A lysine on a helix of the target, a CbiX/SirB N-terminal domain-containing protein from Halomonadaceae, sits where both chains of an antibody Fv meet it. With two nearby arginines, it forms a positively charged patch.

Target sequence: MSYNLILLAHGSSDPAWRAPFERFHEALAARMQTPLKLAYMELSEPSLESSVAELAAAGIRRAEILPLFFAAGRHLRKDVPAQVEALRANHPDIELMLLPPVGEHPAFIEALAAVVAEQAGEALPT

Starting Fv: VH: EVQLVQSGAEVKKPGESLRISCKGSGYTSTDQIIEWVRQMPGKGLEWMGDIFLDDSDTTYSPSFQGHVTISADKSISTAYLQWSSLKASDTAMYYCARIPESFRGAIAYWGQGTLVTVSS VL: DIVMTQTPLSLPVTPGEPASISCKSSQSLYKSIIRRYLLTWYLQKPGQSPQLLIYWASNRYSGVPDRFSGSGSGTDFTLKISRVEAEDVGVYYCQNVLTDTYTFGQGTKLEIK

A model of the two together, with the target as the first chain:
Amino acid sequence: MSYNLILLAHGSSDPAWRAPFERFHEALAARMQTPLKLAYMELSEPSLESSVAELAAAGIRRAEILPLFFAAGRHLRKDVPAQVEALRANHPDIELMLLPPVGEHPAFIEALAAVVAEQAGEALPT
Amino acid sequence: EVQLVQSGAEVKKPGESLRISCKGSGYTSTDQIIEWVRQMPGKGLEWMGDIFLDDSDTTYSPSFQGHVTISADKSISTAYLQWSSLKASDTAMYYCARIPESFRGAIAYWGQGTLVTVSS
Amino acid sequence: DIVMTQTPLSLPVTPGEPASISCKSSQSLYKSIIRRYLLTWYLQKPGQSPQLLIYWASNRYSGVPDRFSGSGSGTDFTLKISRVEAEDVGVYYCQNVLTDTYTFGQGTKLEIK
Repeated sequence: MSYNLILLAHGSSDPAWRAPFERFHEALAARMQTPLKLAYMELSEPSLESSVAELAAAGIRRAEILPLFFAAGRHLRKDVPAQVEALRANHPDIELMLLPPVGEHPAFIEALAAVVAEQAGEALPT
Repeated sequence: EVQLVQSGAEVKKPGESLRISCKGSGYTSTDQIIEWVRQMPGKGLEWMGDIFLDDSDTTYSPSFQGHVTISADKSISTAYLQWSSLKASDTAMYYCARIPESFRGAIAYWGQGTLVTVSS
Repeated sequence: DIVMTQTPLSLPVTPGEPASISCKSSQSLYKSIIRRYLLTWYLQKPGQSPQLLIYWASNRYSGVPDRFSGSGSGTDFTLKISRVEAEDVGVYYCQNVLTDTYTFGQGTKLEIK
């Protein structure tokens, strides 16, 4: 199709690191109509680079990138935008949009509050 | 579209305080980092530090740590460079800039510079 | 901090002839996640703010004439001007943008002889 959403995880040299993210991807894909890819910044496959190359080769014209970060330090706040800019330079035929990290989204905060409330035995505020 | 406009030239005496400003316009998420650069008369460029406008996360060059303060007011897209007690050796041109490491490869922005002269 | 060393510091050239400026870093400027060398070149014309010429060691910034080119890898980088014009006069700086401290080279003053 003409659109895809890429879930971006950090990556690790440890293959076991991928399993939780693969489960997240599978669960989201089962609930969503939107085409979803899972990709990694580094050290793991599929890479963000290979995922964008696949989408471009398939004629996808727009992809959004959602970093699966709870919080990002100074390096990640510079590194991910730069990685996406380098990909834009390599793939001018697909529009890439970098979204804010998921941890900054209000709906993520609400989900976290629900987890905290359950653990504390506390009713959620309204 | 993105512009960096700096405050005007300053003439000060040693021991006085000073804050100069750098205001950005043309909003995008990639333009939230302001860099400060010193150029002493007849000398080269020296990186002083930078700041993320949204949360004021700041890094200083070791040469400037403790000698200046970099701060921001994100509500007006403005970064500041500040001295509590100026010295004659602070006489220089001061630039703010967006230096591309995470840049899209589009536009790099330098302010017009603020000349600070410190003399008795 | 990464030390950036430029040579020559002064570069007199005849108009129409090529010019070449070297920049060496004290450590590699490669950023694996970006797959680029994070080395930037600027020109500061007399009386002006610096202007971006080259980013990622070899990418020309928008509007920069194609007579400017950057190359290099690891710790060794070069800015070339294929045919120097009068408007190219000024001081050229390289800069490390890999680490948290973004250090400049000393500058190379290009003059028409």

HC and LC mark the antibody's heavy and light chains, each numbered sequentially; residues without a prefix belong to the target. Every structure and every effect on binding described here comes from computation, not experiment.

The lysine is K78 and the arginines are R74 and R77. The HC faces them, while the LC's CDR-L1 loop reaches M41, E49, D79, A82 and Q83. Each variant is made from, and compared with, the best design so far, called the template.

## Variant 1: HC D50S and T59S

From what the model says, HC D50S with HC T59S likely diminishes binding greatly. In the template's CDR-H2, HC D50 forms salt bridges with R74 and K78, and HC T59 hydrogen-bonds to R74. The variant cannot be placed reliably on the target. Lost charge pairing is a plausible cause, though the two changes cannot be separated.

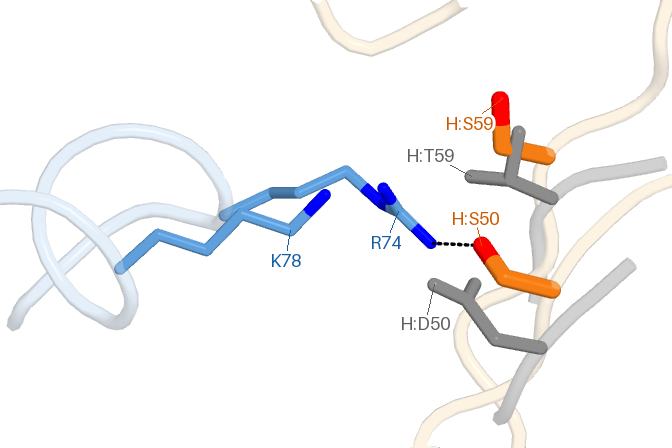
HC D50S and T59S near R74 and K78, with old side chains gray, new ones orange and target residues blue. Here and below, any dashes link polar atoms that lie close in one sampled model; the text goes by what most predictions agree on, which may be fewer bonds.

## Variant 2: HC D54G and D55T

When HC D54G and HC D55T are introduced, predicted binding is sharply weakened. Both CDR-H2 aspartates form salt bridges with R77, which neither glycine nor threonine can do. No dependable binding geometry emerges, suggesting that R77 needs at least one of these partners.

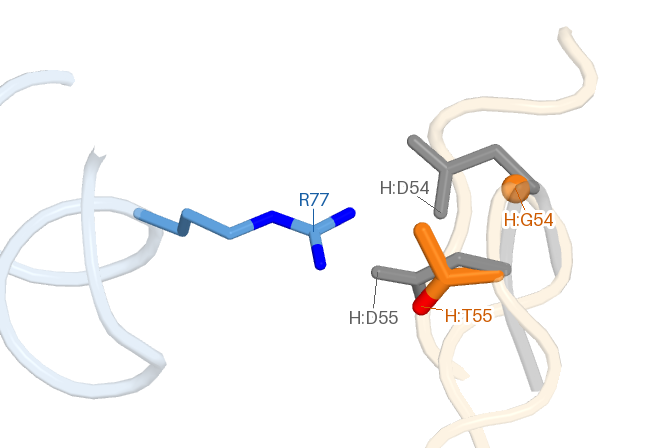
HC D54G and D55T near R77, with the variant laid onto the template's pose.

## Variant 3: HC I34V, LC K31S and LC I34V

The variant combining HC I34V, LC K31S and LC I34V is predicted to perform better than the template, and replaces it. HC position 34, in CDR-H1, makes no lasting target contact either way. In CDR-L1, valine rests against A82 as isoleucine does, while serine gives up the lysine's packing and salt bridge with D79. These contacts do not explain the gain.

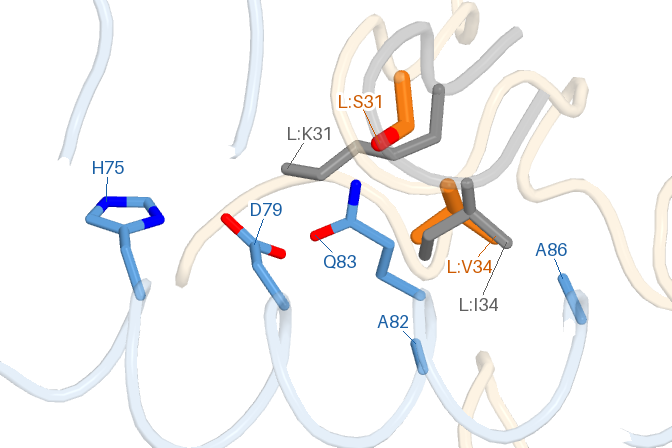
LC I34V and K31S near D79, A82 and Q83.

## Variant 4: LC V34I

Carrying LC V34I, the binder is essentially unchanged in predicted binding, so valine stays. Either branched hydrophobic side chain covers the small A82. This reversal suggests that the previous gain comes from LC K31S, HC I34V or both.

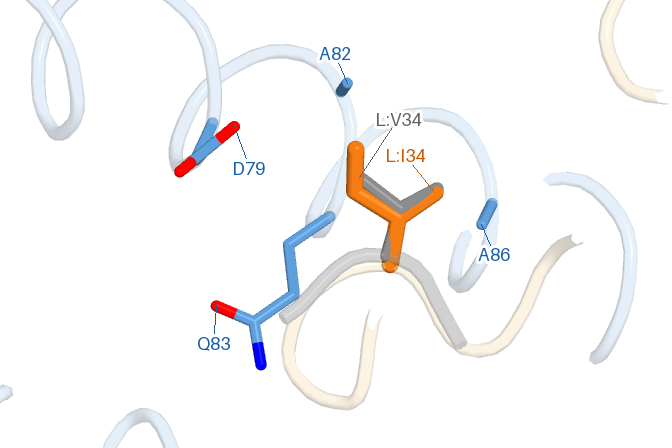
LC V34I near A82, Q83 and A86.

## Variant 5: LC R35G

Under LC R35G, computed binding is about the same, and the template stands. The CDR-L1 arginine lies against E49 and forms a salt bridge with it; glycine makes no steady contact. An arginine bridge here apparently adds little, perhaps because water competes for both charges.

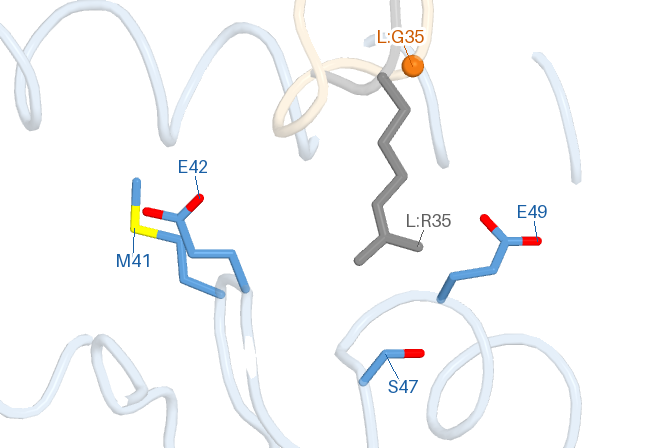
LC R35G near M41, E42 and E49.

## Variant 6: HC F52Y, LC V34D and LC Y102S

The model suggests that HC F52Y, LC V34D and LC Y102S together greatly diminish binding. In the template, HC F52 lies against R74, R77 and K78, LC V34 covers A82, and LC Y102 in CDR-L3 hydrogen-bonds to K78. The variant's position on the target is uncertain. Putting a charge against nonpolar A82 could be costly, but any of the changes may contribute.

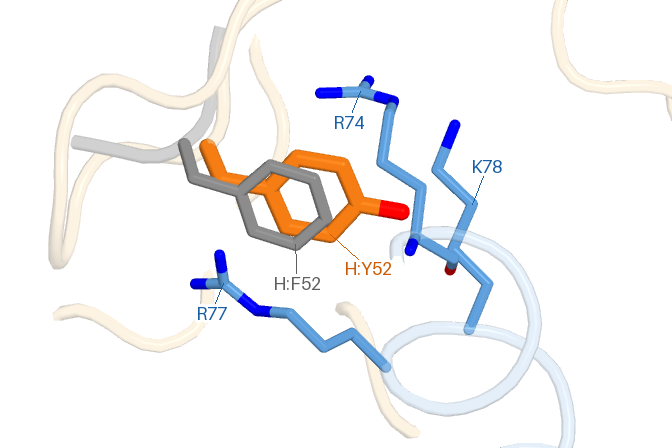
HC F52Y near R74, R77 and K78, with the variant laid onto the template's pose.

## Variant 7: HC D57N

When HC D57N is introduced, predicted binding is left essentially unchanged, and the change is not kept. The CDR-H2 aspartate's salt bridge with R74 gives way to simple packing. Its charge seems dispensable, possibly because HC D50 still pairs with that arginine.

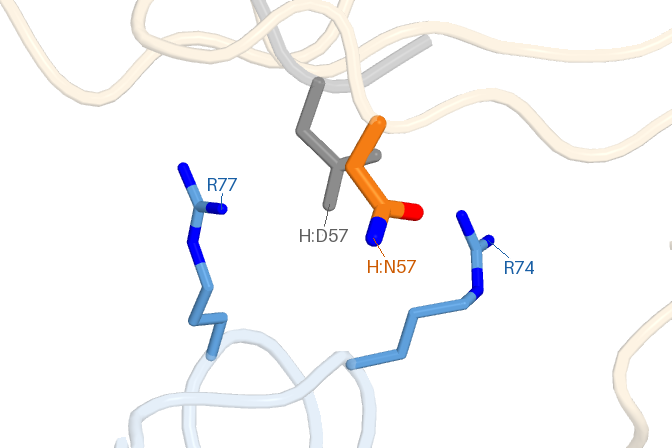
HC D57N near R74 and R77.

## Variant 8: HC I33Q and F52W

The HC I33Q and F52W variant is predicted to perform worse than the template. In CDR-H1, isoleucine packs against K78, whereas glutamine only grazes it. Tryptophan keeps the phenylalanine's contacts with R77 and K78 but loses R74. Poorer cover for these long side chains may explain the drop, though neither change is tested alone.

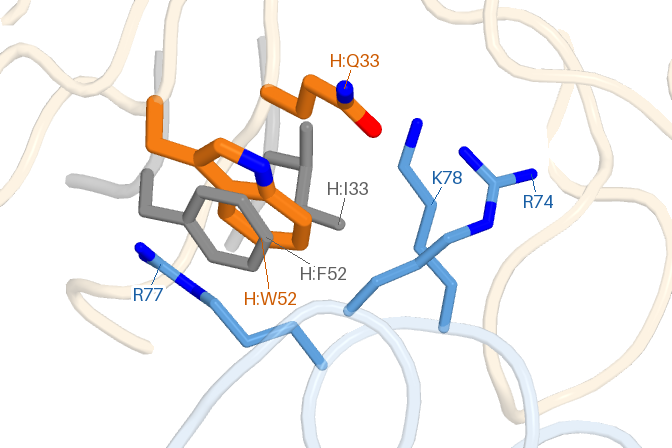
HC F52W and I33Q near R74, R77 and K78.

## Variant 9: LC R35K

Carrying LC R35K, the binder improves in predicted binding and becomes the template. Lysine keeps the packing and salt bridge with E49 and adds a hydrogen bond to the backbone of M41, in a target loop. Since glycine matches arginine here, the gain probably reflects this extra bond or a better fit, rather than charge alone.

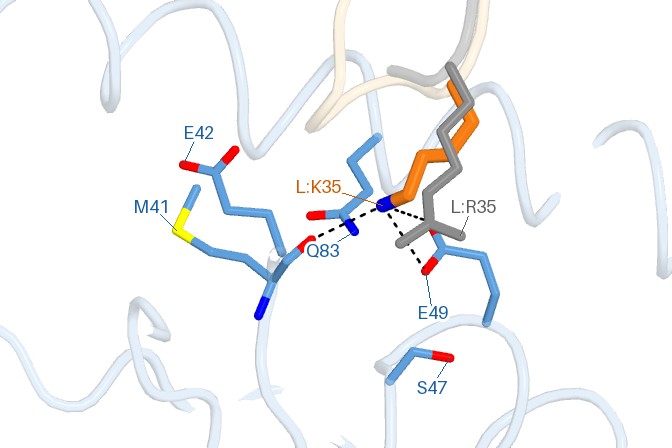
LC R35K near M41, E42 and E49.

## Variant 10: HC D50N

Under HC D50N, predicted binding is worse. Asparagine is similar in size but neutral: both salt bridges vanish, leaving only a faint contact with R74. HC I33 also loses K78, HC D57 its backbone hydrogen bond to R74, and LC D100 its bond to H75, although HC R104 gains one to E85. This aspartate's charge appears to organize the surrounding interface.

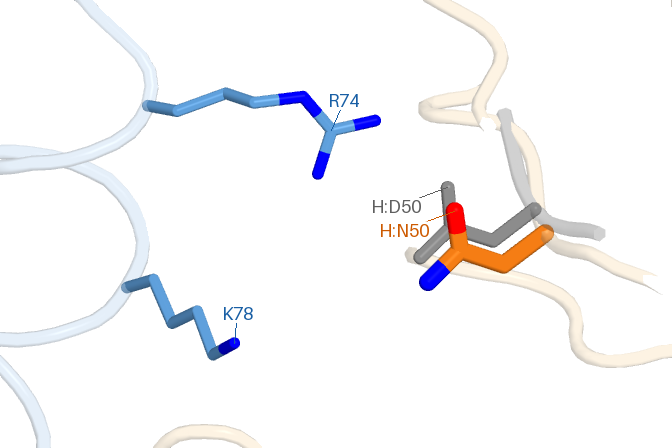
HC D50N near R74 and K78.

## Variant 11: LC Y102Q

From what the model says, LC Y102Q likely has little effect on binding, and tyrosine stays. Its hydrogen bond and packing with K78 dwindle to a marginal contact with glutamine. Meanwhile HC R104 in CDR-H3 gains packing and a salt bridge with D79, which may compensate.

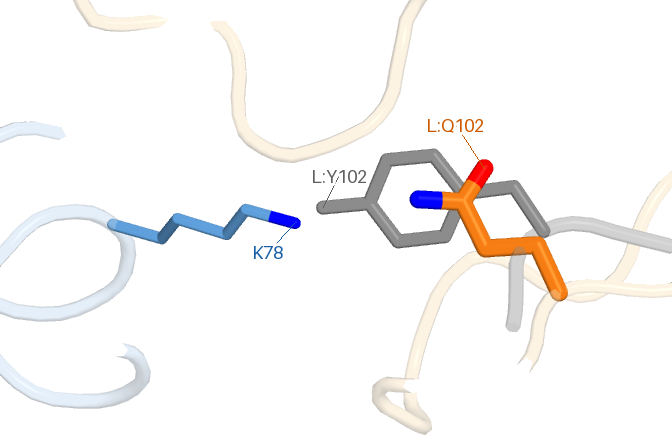
LC Y102Q near K78.

## Variant 12: LC I33T

When LC I33T is introduced, predicted binding is greatly weakened. This CDR-L1 isoleucine nestles among M41, E42, D79 and Q83, with a backbone hydrogen bond to Q83. Threonine keeps most of that, trading packing on E42 for a hydrogen bond. So similar a set of contacts hardly explains the large loss; the smaller, more polar side chain may fill the space poorly.

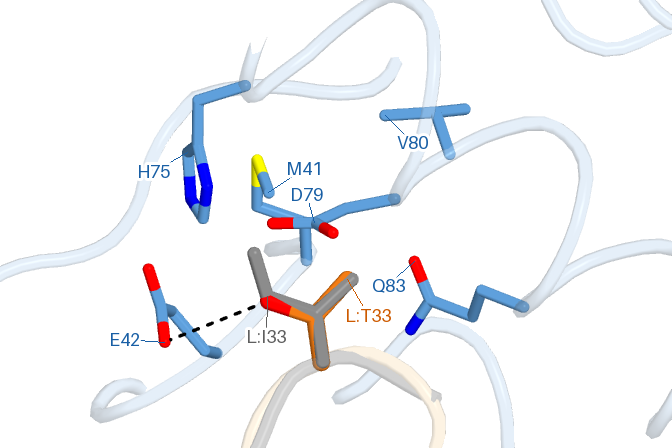
LC I33T near M41, E42, D79 and Q83.

## Variant 13: LC I33V and D100A

The LC I33V and D100A variant is expected to perform worse than the template. Valine retains all the isoleucine's partners with one carbon fewer. Alanine, in CDR-L3, loses the aspartate's hydrogen bond and packing with H75. Either looser filling or the lost H75 contact could be responsible.

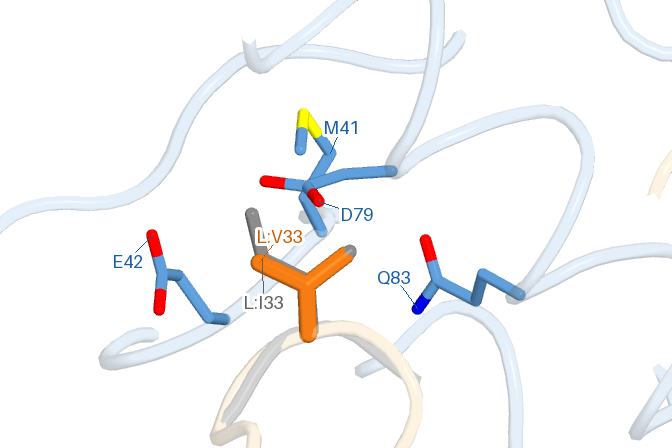
LC I33V near M41, E42, D79 and Q83.

## Variant 14: HC D55Y and LC I33N

Carrying HC D55Y and LC I33N, the binder is severely impaired in predicted binding, and the model finds no convincing placement. Tyrosine removes a charge partner for R77, while asparagine puts a polar amide where isoleucine packs around M41 and Q83. Both echo earlier losses, but their shares are unknown.

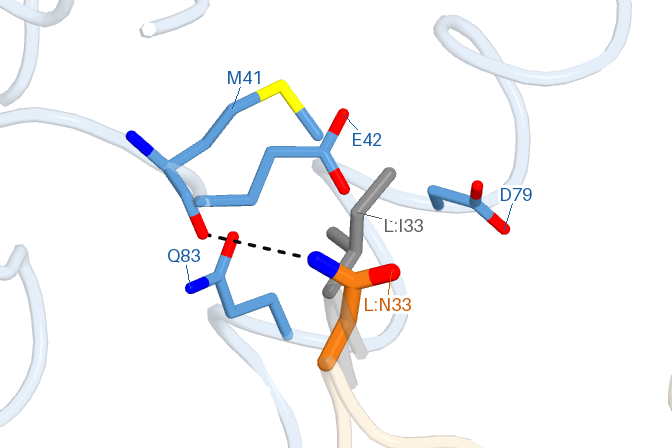
LC I33N near M41, E42, D79 and Q83.

## Variant 15: HC D31N and LC I33T

Under HC D31N and LC I33T, computed binding is worse. The CDR-H1 aspartate has no steady contact in this template, and asparagine merely brushes R77. Threonine again loses packing on E42. Elsewhere, the LC loses contacts with H75, K78 and N90, while CDR-H3 gains some with D79 and E85. The result fits a preference for isoleucine at LC position 33.

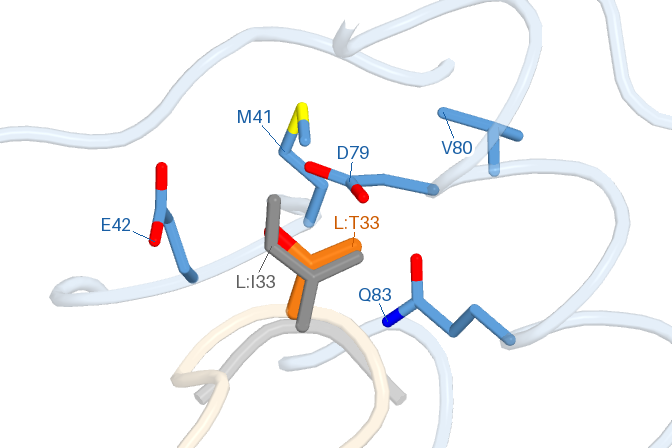
LC I33T near M41, E42, D79 and Q83.

## Variant 16: HC S102N and F103L

The model indicates that HC S102N with HC F103L likely enhances binding, and this variant becomes the template. In CDR-H3, serine only skims P81 and phenylalanine E85; asparagine now packs against both, and leucine against E85. HC R104 gains a salt bridge with D79, LC W56 shifts from E85 to A82, and LC Y102 loses its packing on K78. The pair seems to seat the loop more closely against the helix.

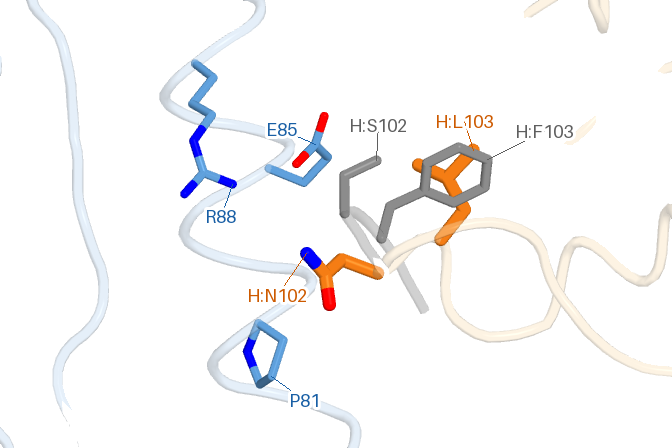
HC S102N and F103L near P81, E85 and R88.

## Variant 17: HC I33E

When HC I33E is introduced, predicted binding is left about the same, so isoleucine stays. Packing against K78 becomes a salt bridge, and LC I33 picks up a contact with H75. Lysine offers both a hydrocarbon stem and a charged tip, and engaging either seems to serve.

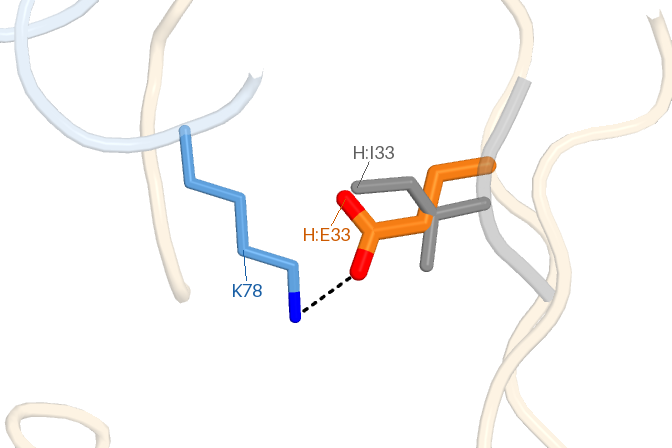
HC I33E near K78.

## What the target asks of a binder

The best design overall is variant 16, predicted to bind far better than the start, with a confidently modelled interface. It carries HC I34V, S102N and F103L, and LC K31S, I34V and R35K.

Final Fv: VH: EVQLVQSGAEVKKPGESLRISCKGSGYTSTDQIVEWVRQMPGKGLEWMGDIFLDDSDTTYSPSFQGHVTISADKSISTAYLQWSSLKASDTAMYYCARIPENLRGAIAYWGQGTLVTVSS VL: DIVMTQTPLSLPVTPGEPASISCKSSQSLYSSIVKRYLLTWYLQKPGQSPQLLIYWASNRYSGVPDRFSGSGSGTDFTLKISRVEAEDVGVYYCQNVLTDTYTFGQGTKLEIK

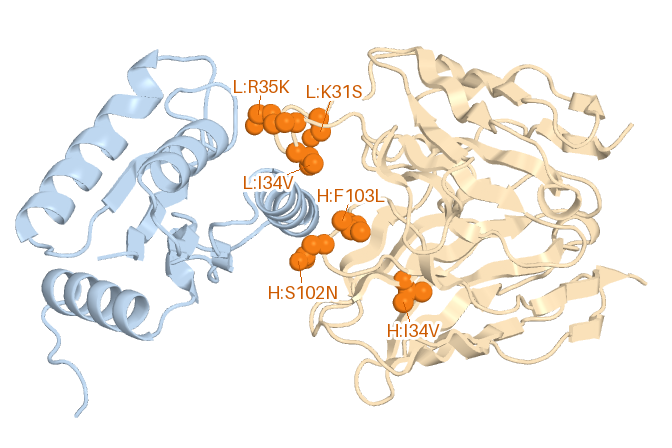
The final complex, with the target pale blue, the binder pale orange and side chains that differ from the start as orange spheres.

The predictions favor an acidic CDR-H2 facing the basic patch: HC D50 for R74 and K78 and, on evidence from combined changes, HC D54 and D55 for R77, with HC F52 lying against all three. They also favor isoleucine at LC 33, valine or isoleucine at LC 34 over A82, lysine at LC 35 reaching E49 and M41, and the HC N102 and L103 pair against P81 and E85.

There is more latitude at HC 57, which accepts asparagine, HC 33, which accepts glutamate, and LC 102, which accepts glutamine. The predictions argue most clearly against neutralizing HC D50 or putting a smaller, polar residue at LC 33, and they suggest caution before removing the acids around R77.